Student: How does a binder grip a patch where nonpolar prolines and valines lie among charged side chains? The site is on a carbon dioxide concentrating mechanism protein from Cyanophyceae, and the binder is a nanobody.

Target: MGAYSNVQDGAVIHGDPGQPTVLADYVTVGHRAVIHSAHIERGCLIGIGAIVLNGVRIGAGSTIGAGAVVTKDVPPQSLVLGIPGKVVRAVTETDVAEQIAHAQKYHQLALAHAGRGTTLGFEAHP

Starting nanobody: DVQLVESGGGLVQAGGSLRLSCAASGFTLSDSNTYWGRQAPGKGREWVSGIFAEGGEKAYASSVKGRFTISRDNAKNTLYLQMNNLKPEDTALYYCVKQPDDDDDDDDDSYDGYYWGQGTQVTVSS

Structure prediction before any mutation:
Amino acid sequence: MGAYSNVQDGAVIHGDPGQPTVLADYVTVGHRAVIHSAHIERGCLIGIGAIVLNGVRIGAGSTIGAGAVVTKDVPPQSLVLGIPGKVVRAVTETDVAEQIAHAQKYHQLALAHAGRGTTLGFEAHP
Amino acid sequence: DVQLVESGGGLVQAGGSLRLSCAASGFTLSDSNTYWGRQAPGKGREWVSGIFAEGGEKAYASSVKGRFTISRDNAKNTLYLQMNNLKPEDTALYYCVKQPDDDDDDDDDSYDGYYWGQGTQVTVSS
Repeated sequence: MGAYSNVQDGAVIHGDPGQPTVLADYVTVGHRAVIHSAHIERGCLIGIGAIVLNGVRIGAGSTIGAGAVVTKDVPPQSLVLGIPGKVVRAVTETDVAEQIAHAQKYHQLALAHAGRGTTLGFEAHP
Repeated sequence: DVQLVESGGGLVQAGGSLRLSCAASGFTLSDSNTYWGRQAPGKGREWVSGIFAEGGEKAYASSVKGRFTISRDNAKNTLYLQMNNLKPEDTALYYCVKQPDDDDDDDDDSYDGYYWGQGTQVTVSS
């Protein structure tokens, strides 16, 4: 798990033999997300209840929307929504910076997650 | 029919520059999310850069950010990748890639819907 990365309550991180899950720096894994033998690059946000399947690489600065099911590799700075997950638009440089800054603050505060438009997006256990 | 033809690869010394081109036909570049991907020897394919239809936002893998620039020329329907300060680690077969429209490749294989060109080899010597 990379620097300033966080895994929120109820998230499941699992890797098959020889296929570990890797989280780079500044990664946020939302509540009840499931990550299976995947590589999550720097600055990604994995939304609440999202599922990332085996062998998937999530490109840097991407946002996986809540409840999305990611079945294939995600290009960098991509917003992915739906089941199956599809890239719908870019995550802007500003949004990537906010995702990284939020991961830094989470590490420092050890409590709150300030998502876009709310500081109480994750009210589960600190 | 969607066709993607890459060119501009070659042998270059570390620190050097190359510009890759991708001639696209069968679709309008500005209407699609398009990307550069690459495959290094003995490794899987990875995303390098993307340019999004909506807003023209550009995205870069962390390993190339600041060194590579994606662009497109809509009049020529051509995608470019300007690669500066090349490193031996950038040695790979570089692919031009188009994300499918939502309905075009809706068979049961939602994992493999992307259109990949044949690739152009870039070799960076130390």

Tutor: It has to cover the nonpolar surface without stranding charges away from water. All structures and outcomes here are model predictions, and experiments might disagree.

Numbering runs sequentially along each chain, not by an antibody scheme. At the start, the binder's Tyr35 and framework Trp47 rest on the target loop around Pro75, and its Phe52 covers target Val87, Arg89 and Ala90. Binder Gln99 hydrogen-bonds to the backbone of target Val87, and binder Lys65 pairs with target Glu93. Each step mutates the reference, the best nanobody so far.

Student: Where does the variant with Y35V and E54Q land relative to the reference?

Tutor: Far below it in the predictions, with no reliable pose. In CDR1, Tyr35 lies against target Pro75, while Glu54 in CDR2 only grazes target Val88 and Arg89. Valine may be too short to replace the ring, but the two mutations cannot be separated.

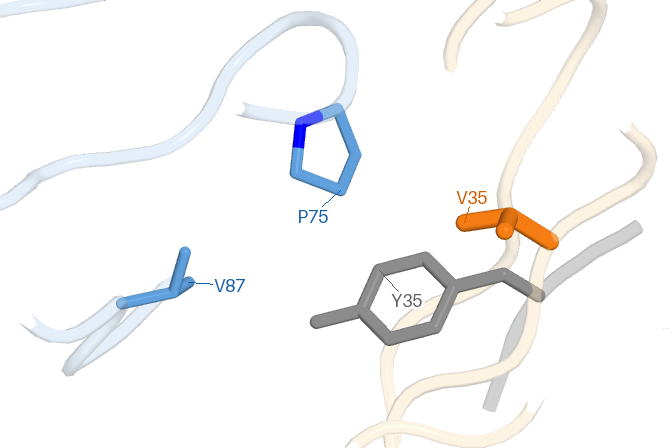
Y35V near target Pro75 and Val87, with the old side chain gray, the new one orange and target residues blue. Each close-up shows one of several predicted models, with close polar atoms joined by dashes; some don't hold up in repeat predictions, and the text doesn't count them.

Student: With Y35W, E57N and S110T, does the binder hold on as well as before?

Tutor: Yes, and it is predicted to hold better, so all three mutations enter the reference. Trp35 keeps the contact with target Pro75, Asn57 in CDR2 keeps that with target Ala90, and position 110 in CDR3 has no lasting contact either way. Binder Glu54 now rests on target Arg89, though binder Asp112 comes near the like-charged target Asp73. A broader ring against proline could explain the gain, but no mutation is tested alone.

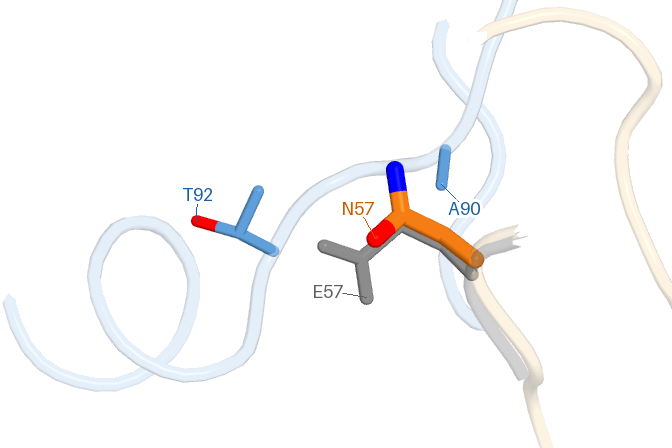
E57N with target Ala90 and Thr92.

Student: Do F52V, E54S and K58I make a stronger or weaker binder?

Tutor: Much weaker, the model predicts, and it cannot place the binder with confidence. All three are in CDR2. Phe52 spans three target residues, Glu54 leans on target Arg89, and Lys58 just brushes target Gln77. Shrinking the first two plausibly removes much of this loop's packing.

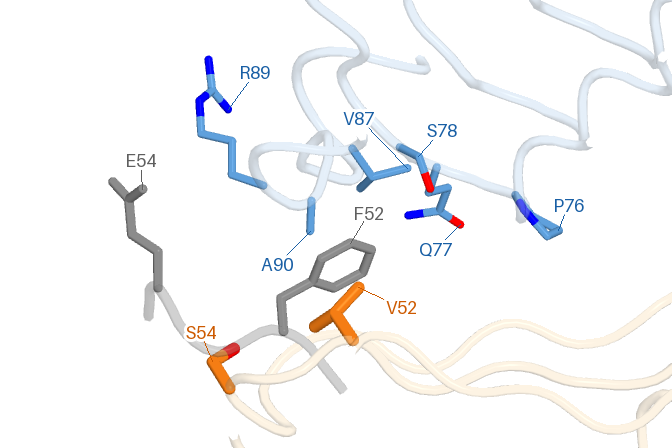
F52V and E54S with target Pro76, Gln77, Ser78, Val87, Arg89 and Ala90.

Student: Is D105G with Y114R a favourable change?

Tutor: No, it is computed to be very unfavourable. In CDR3, Asp105 forms a salt bridge with target Lys86, and Tyr114 lightly touches target Asp73, Pro75 and Val87. Neither replacement keeps a stable contact, the binder shifts, and its Glu54 leaves target Arg89. Losing the charge pair may matter, as may putting a cation near the target's lysines.

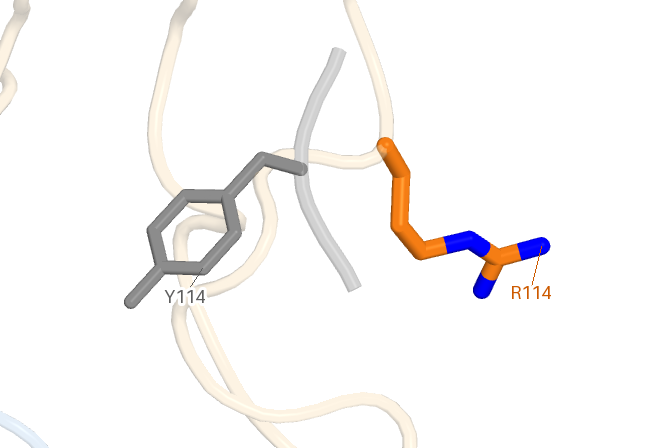
Y114R, with the old binder laid onto the new pose and no target residue close enough to draw.

Student: How do F52Q and Q99I affect the thermodynamic favourability of binding?

Tutor: The predicted favourability drops sharply, and no dependable pose emerges. Glutamine lacks the flat face that Phe52 lays on the target strand. In CDR3, Gln99 both touches target Val87 and hydrogen-bonds to its backbone, a bond that isoleucine's side chain cannot make. Either loss could be responsible.

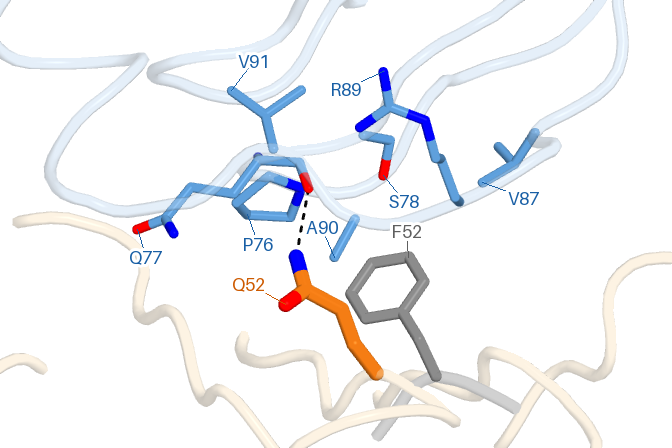
F52Q with target Pro76, Gln77, Ser78 and nearby strand residues, including Val87 and Arg89.

Student: Where do F52Y and D112N put the design?

Tutor: Below the reference, by prediction. Tyr52 keeps the phenylalanine's packing and adds hydrogen bonds to target Ser78 and the backbone of target Pro76. In CDR3, Asn112 replaces the repulsion from target Asp73 with a hydrogen bond. However, binder Glu54 loses its contact with target Arg89. Polar groups give up water to form such bonds, so extra bonds need not bring a net gain.

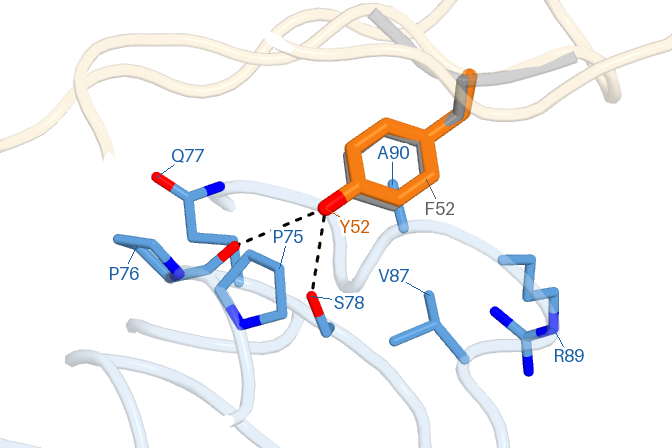
F52Y with target Pro75, Pro76, Gln77, Ser78, Val87, Arg89 and Ala90.

Student: Does the grip hold up with D105S, D112N and G113S?

Tutor: No, the modelled grip is weaker. Ser105 trades the salt bridge with target Lys86 for a hydrogen bond, although binder Asp102 now pairs with that lysine. Asn112 has no consistent partner, and Ser113 hydrogen-bonds to target Lys72, which the glycine hardly reaches. Perhaps serine restricts a loop shape that glycine allows, but the contacts do not settle the cause.

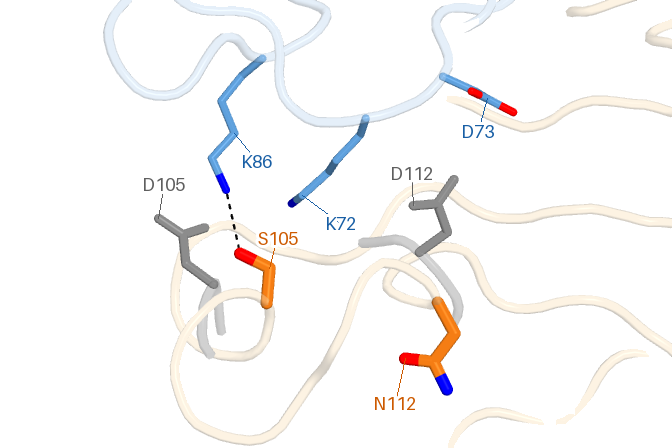
D112N and D105S with target Lys72, Asp73 and Lys86.

Student: Is the variant with E54D, K58T and D105E stronger or weaker?

Tutor: Neither: it is predicted to be about on par, and the reference stays. Asp54 still rests on target Arg89, and Thr58, like the lysine, only skims target Gln77. Glu105 preserves the salt bridge with target Lys86 and also lies against it. Both acids keep their charge, and their length seems to matter little.

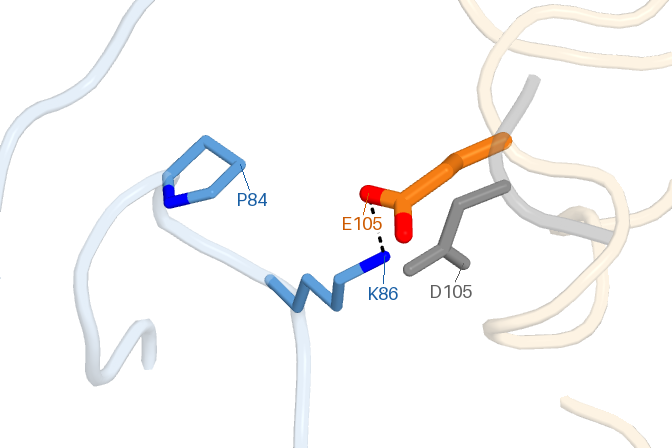
D105E with target Pro84 and Lys86.

Student: Would W35Y together with D112N favour binding?

Tutor: No, the prediction is unfavourable. Tyr35 touches target Pro75 as tryptophan does, and Asn112 again swaps repulsion for a hydrogen bond with target Asp73. Since that swap looks chemically helpful, I suspect the smaller ring, which offers the proline less surface.

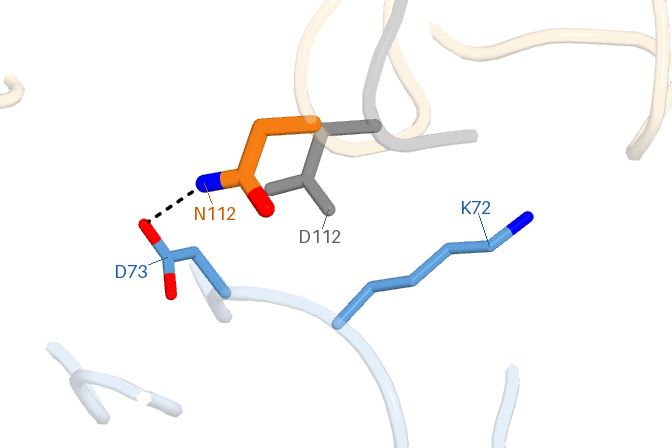
D112N with target Lys72 and Asp73.

Student: What happens to the favourability of binding with E54V and D112N?

Tutor: It rises in the model, and both mutations join the reference. Val54 keeps the contact with target Arg89, presumably suiting the hydrocarbon part of that side chain. Asn112 now both hydrogen-bonds to target Asp73 and nestles against it. The pair also removes two negative charges from a very acidic binder. The credit belongs to the combination, since D112N also appears in variants that fare worse.

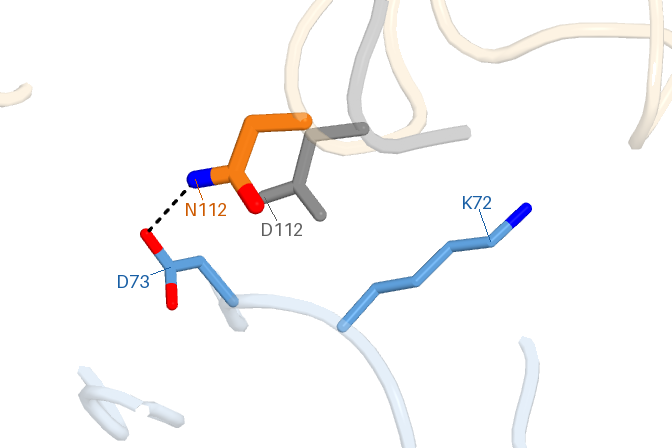
D112N beside target Lys72 and Asp73.

Student: Where does a variant with F52I, D105I and Y114R fall against this new reference?

Tutor: Far below, with no trustworthy predicted pose. In the reference, Tyr114 hydrogen-bonds to the backbone of target Asp73 and lies on target Pro75. These mutations remove that ring, the Phe52 ring and the acid facing target Lys86, so three separate footholds change at once.

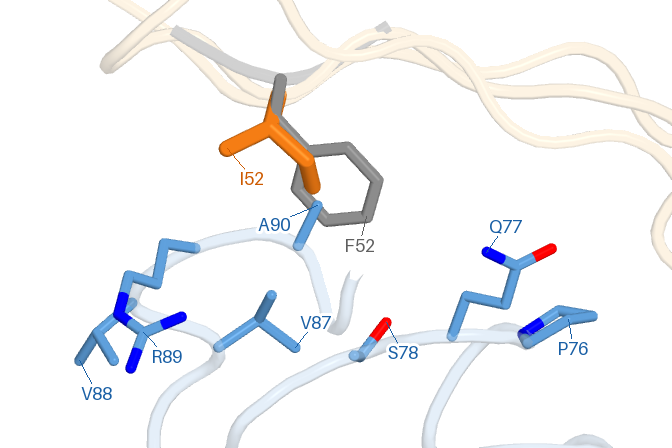
F52I, laid onto the earlier design's pose, with target Pro76, Gln77, Ser78 and Val87 through Ala90.

Student: Does the binder hold as well with F52W and N57I?

Tutor: No, it is expected to hold less well. Trp52 keeps the phenylalanine's contacts and extends to target Gln77 and Ser78, while Ile57 replaces asparagine against target Ala90. No contact is lost, so the contacts leave the decline unexplained. The larger ring may crowd the site.

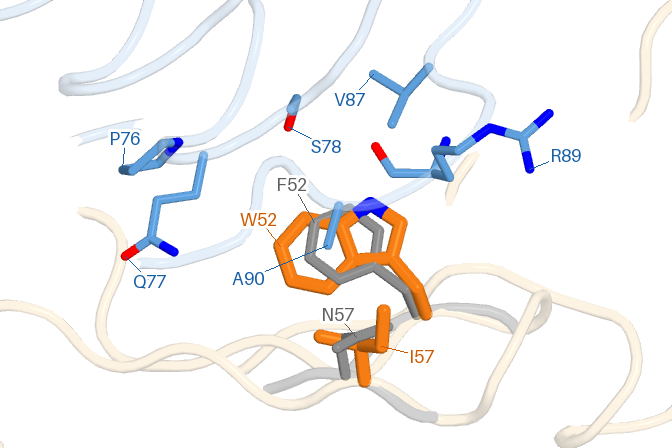
F52W and N57I with target Pro76, Gln77, Ser78, Val87, Arg89 and Ala90.

Student: Is binding stronger or weaker with F52I, D105R and Y114R?

Tutor: Far weaker by prediction, again without a credible pose. The rings of Phe52 and Tyr114 are gone, and the acid that pairs with target Lys86 becomes a cation likely to repel it. The version with Ile105 fares just as poorly, so charge reversal is not needed to explain this.

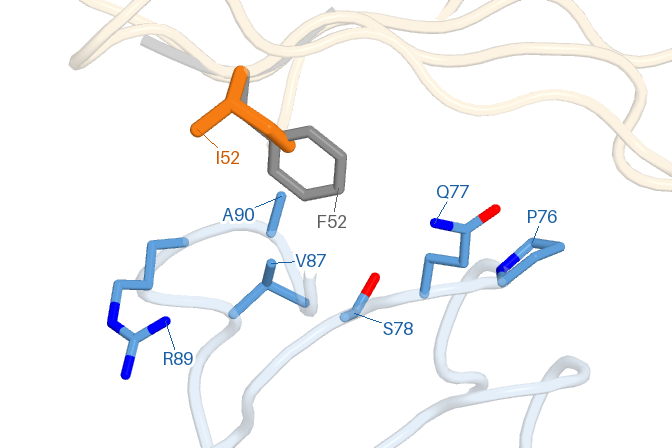
F52I, laid onto the earlier design's pose, with target Pro76, Gln77, Ser78, Val87, Arg89 and Ala90.

Student: Are W35I, N57Y and G113D favourable as a set?

Tutor: No, they are predicted to be strongly unfavourable, leaving the pose uncertain. Isoleucine removes the ring on target Pro75, tyrosine adds bulk where Asn57 meets target Ala90, and aspartate replaces a glycine that grazes target Lys72. The result echoes the Val35 variant, suggesting that position 35 needs an aromatic, though both variants carry other mutations.

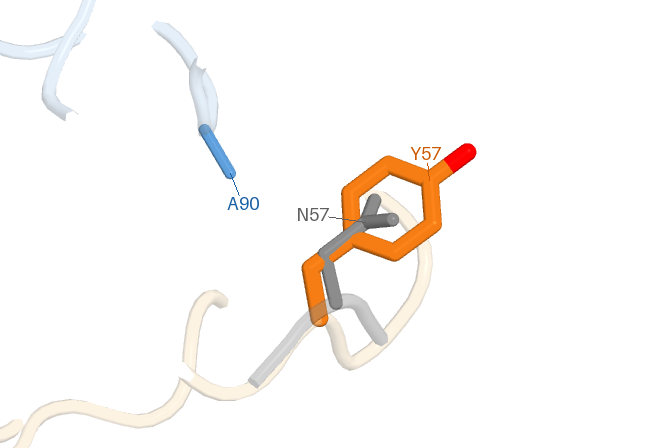
N57Y with target Ala90.

Student: How does the favourability of binding respond to F52Y and D105S?

Tutor: The computed favourability falls steeply. Tyr52 again keeps its packing and bonds to target Ser78 and the Pro76 backbone. Ser105 loses the salt bridge to target Lys86 and merely brushes target Lys72. The earlier Tyr52 variant keeps Asp105 and suffers less, which hints that the acid matters, although the backgrounds differ.

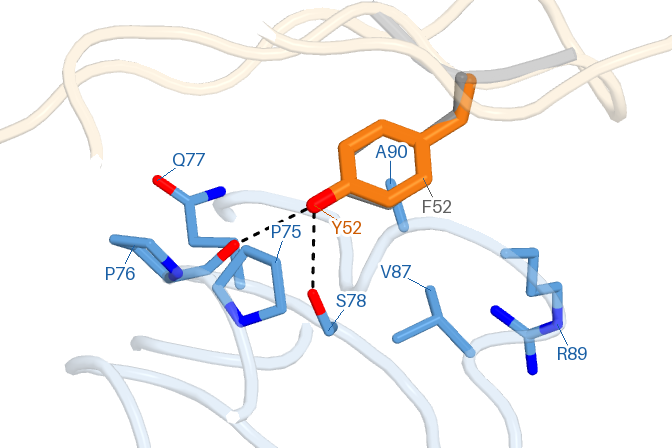
F52Y with target Pro75 through Ser78, Val87, Arg89 and Ala90.

Student: Where do L29I and W35Y land?

Tutor: Below the reference in the predictions. Position 29 in CDR1 has no sustained target contact with either side chain, and Tyr35 still lies on target Pro75. Both returns to tyrosine fare worse, which supports a preference for tryptophan, though an indirect effect of Ile29 is possible.

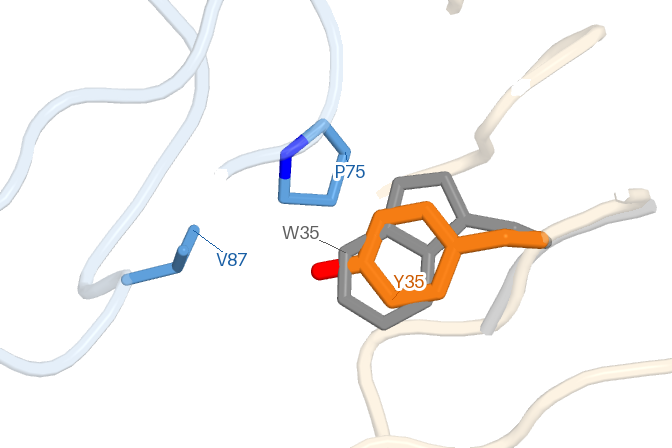
W35Y with target Pro75 and Val87.

Student: Which design is best overall?

Tutor: The one carrying Y35W, E54V, E57N, S110T and D112N. It is predicted to bind better than the start, with moderate confidence in its interface.

Its sequence is: DVQLVESGGGLVQAGGSLRLSCAASGFTLSDSNTWWGRQAPGKGREWVSGIFAVGGNKAYASSVKGRFTISRDNAKNTLYLQMNNLKPEDTALYYCVKQPDDDDDDDDDTYNGYYWGQGTQVTVSS

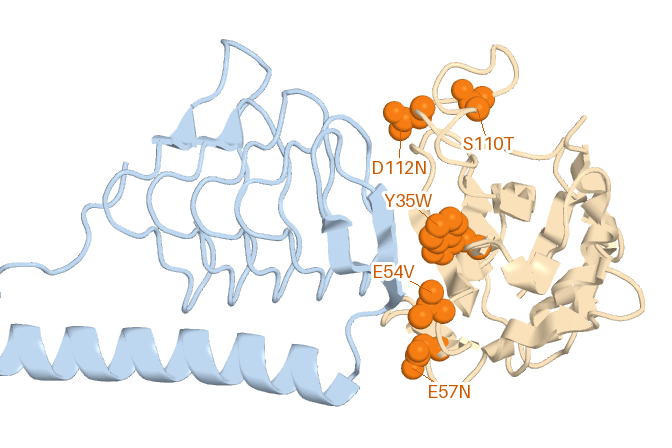
The whole final complex, with the target pale blue, the binder pale orange and side chains that differ from the start as orange spheres.

Student: So what does this target want from a binder?

Tutor: The predictions favour aromatic cover for its loop and strand. Binder Trp35, Trp47 and Tyr114 gather on target Pro75, while binder Phe52 spans target Val87, Arg89 and Ala90, with Val54 and Asn57 alongside.

Around that core, they favour matched polar partners: an acid at binder position 105 for target Lys86, binder Lys65 for target Glu93, and neutral Asn112 for target Asp73. Binder Asn33 and Gln99 hydrogen-bond to the backbone of target Val87. Of these positions, 33, 47 and 65 are never varied.

They disfavour non-aromatic residues at binder positions 35 and 52, bigger rings at 52, loss of the acid at 105 and arginine at 114. Each lesson comes from combined mutations, so the patterns that recur deserve the most weight.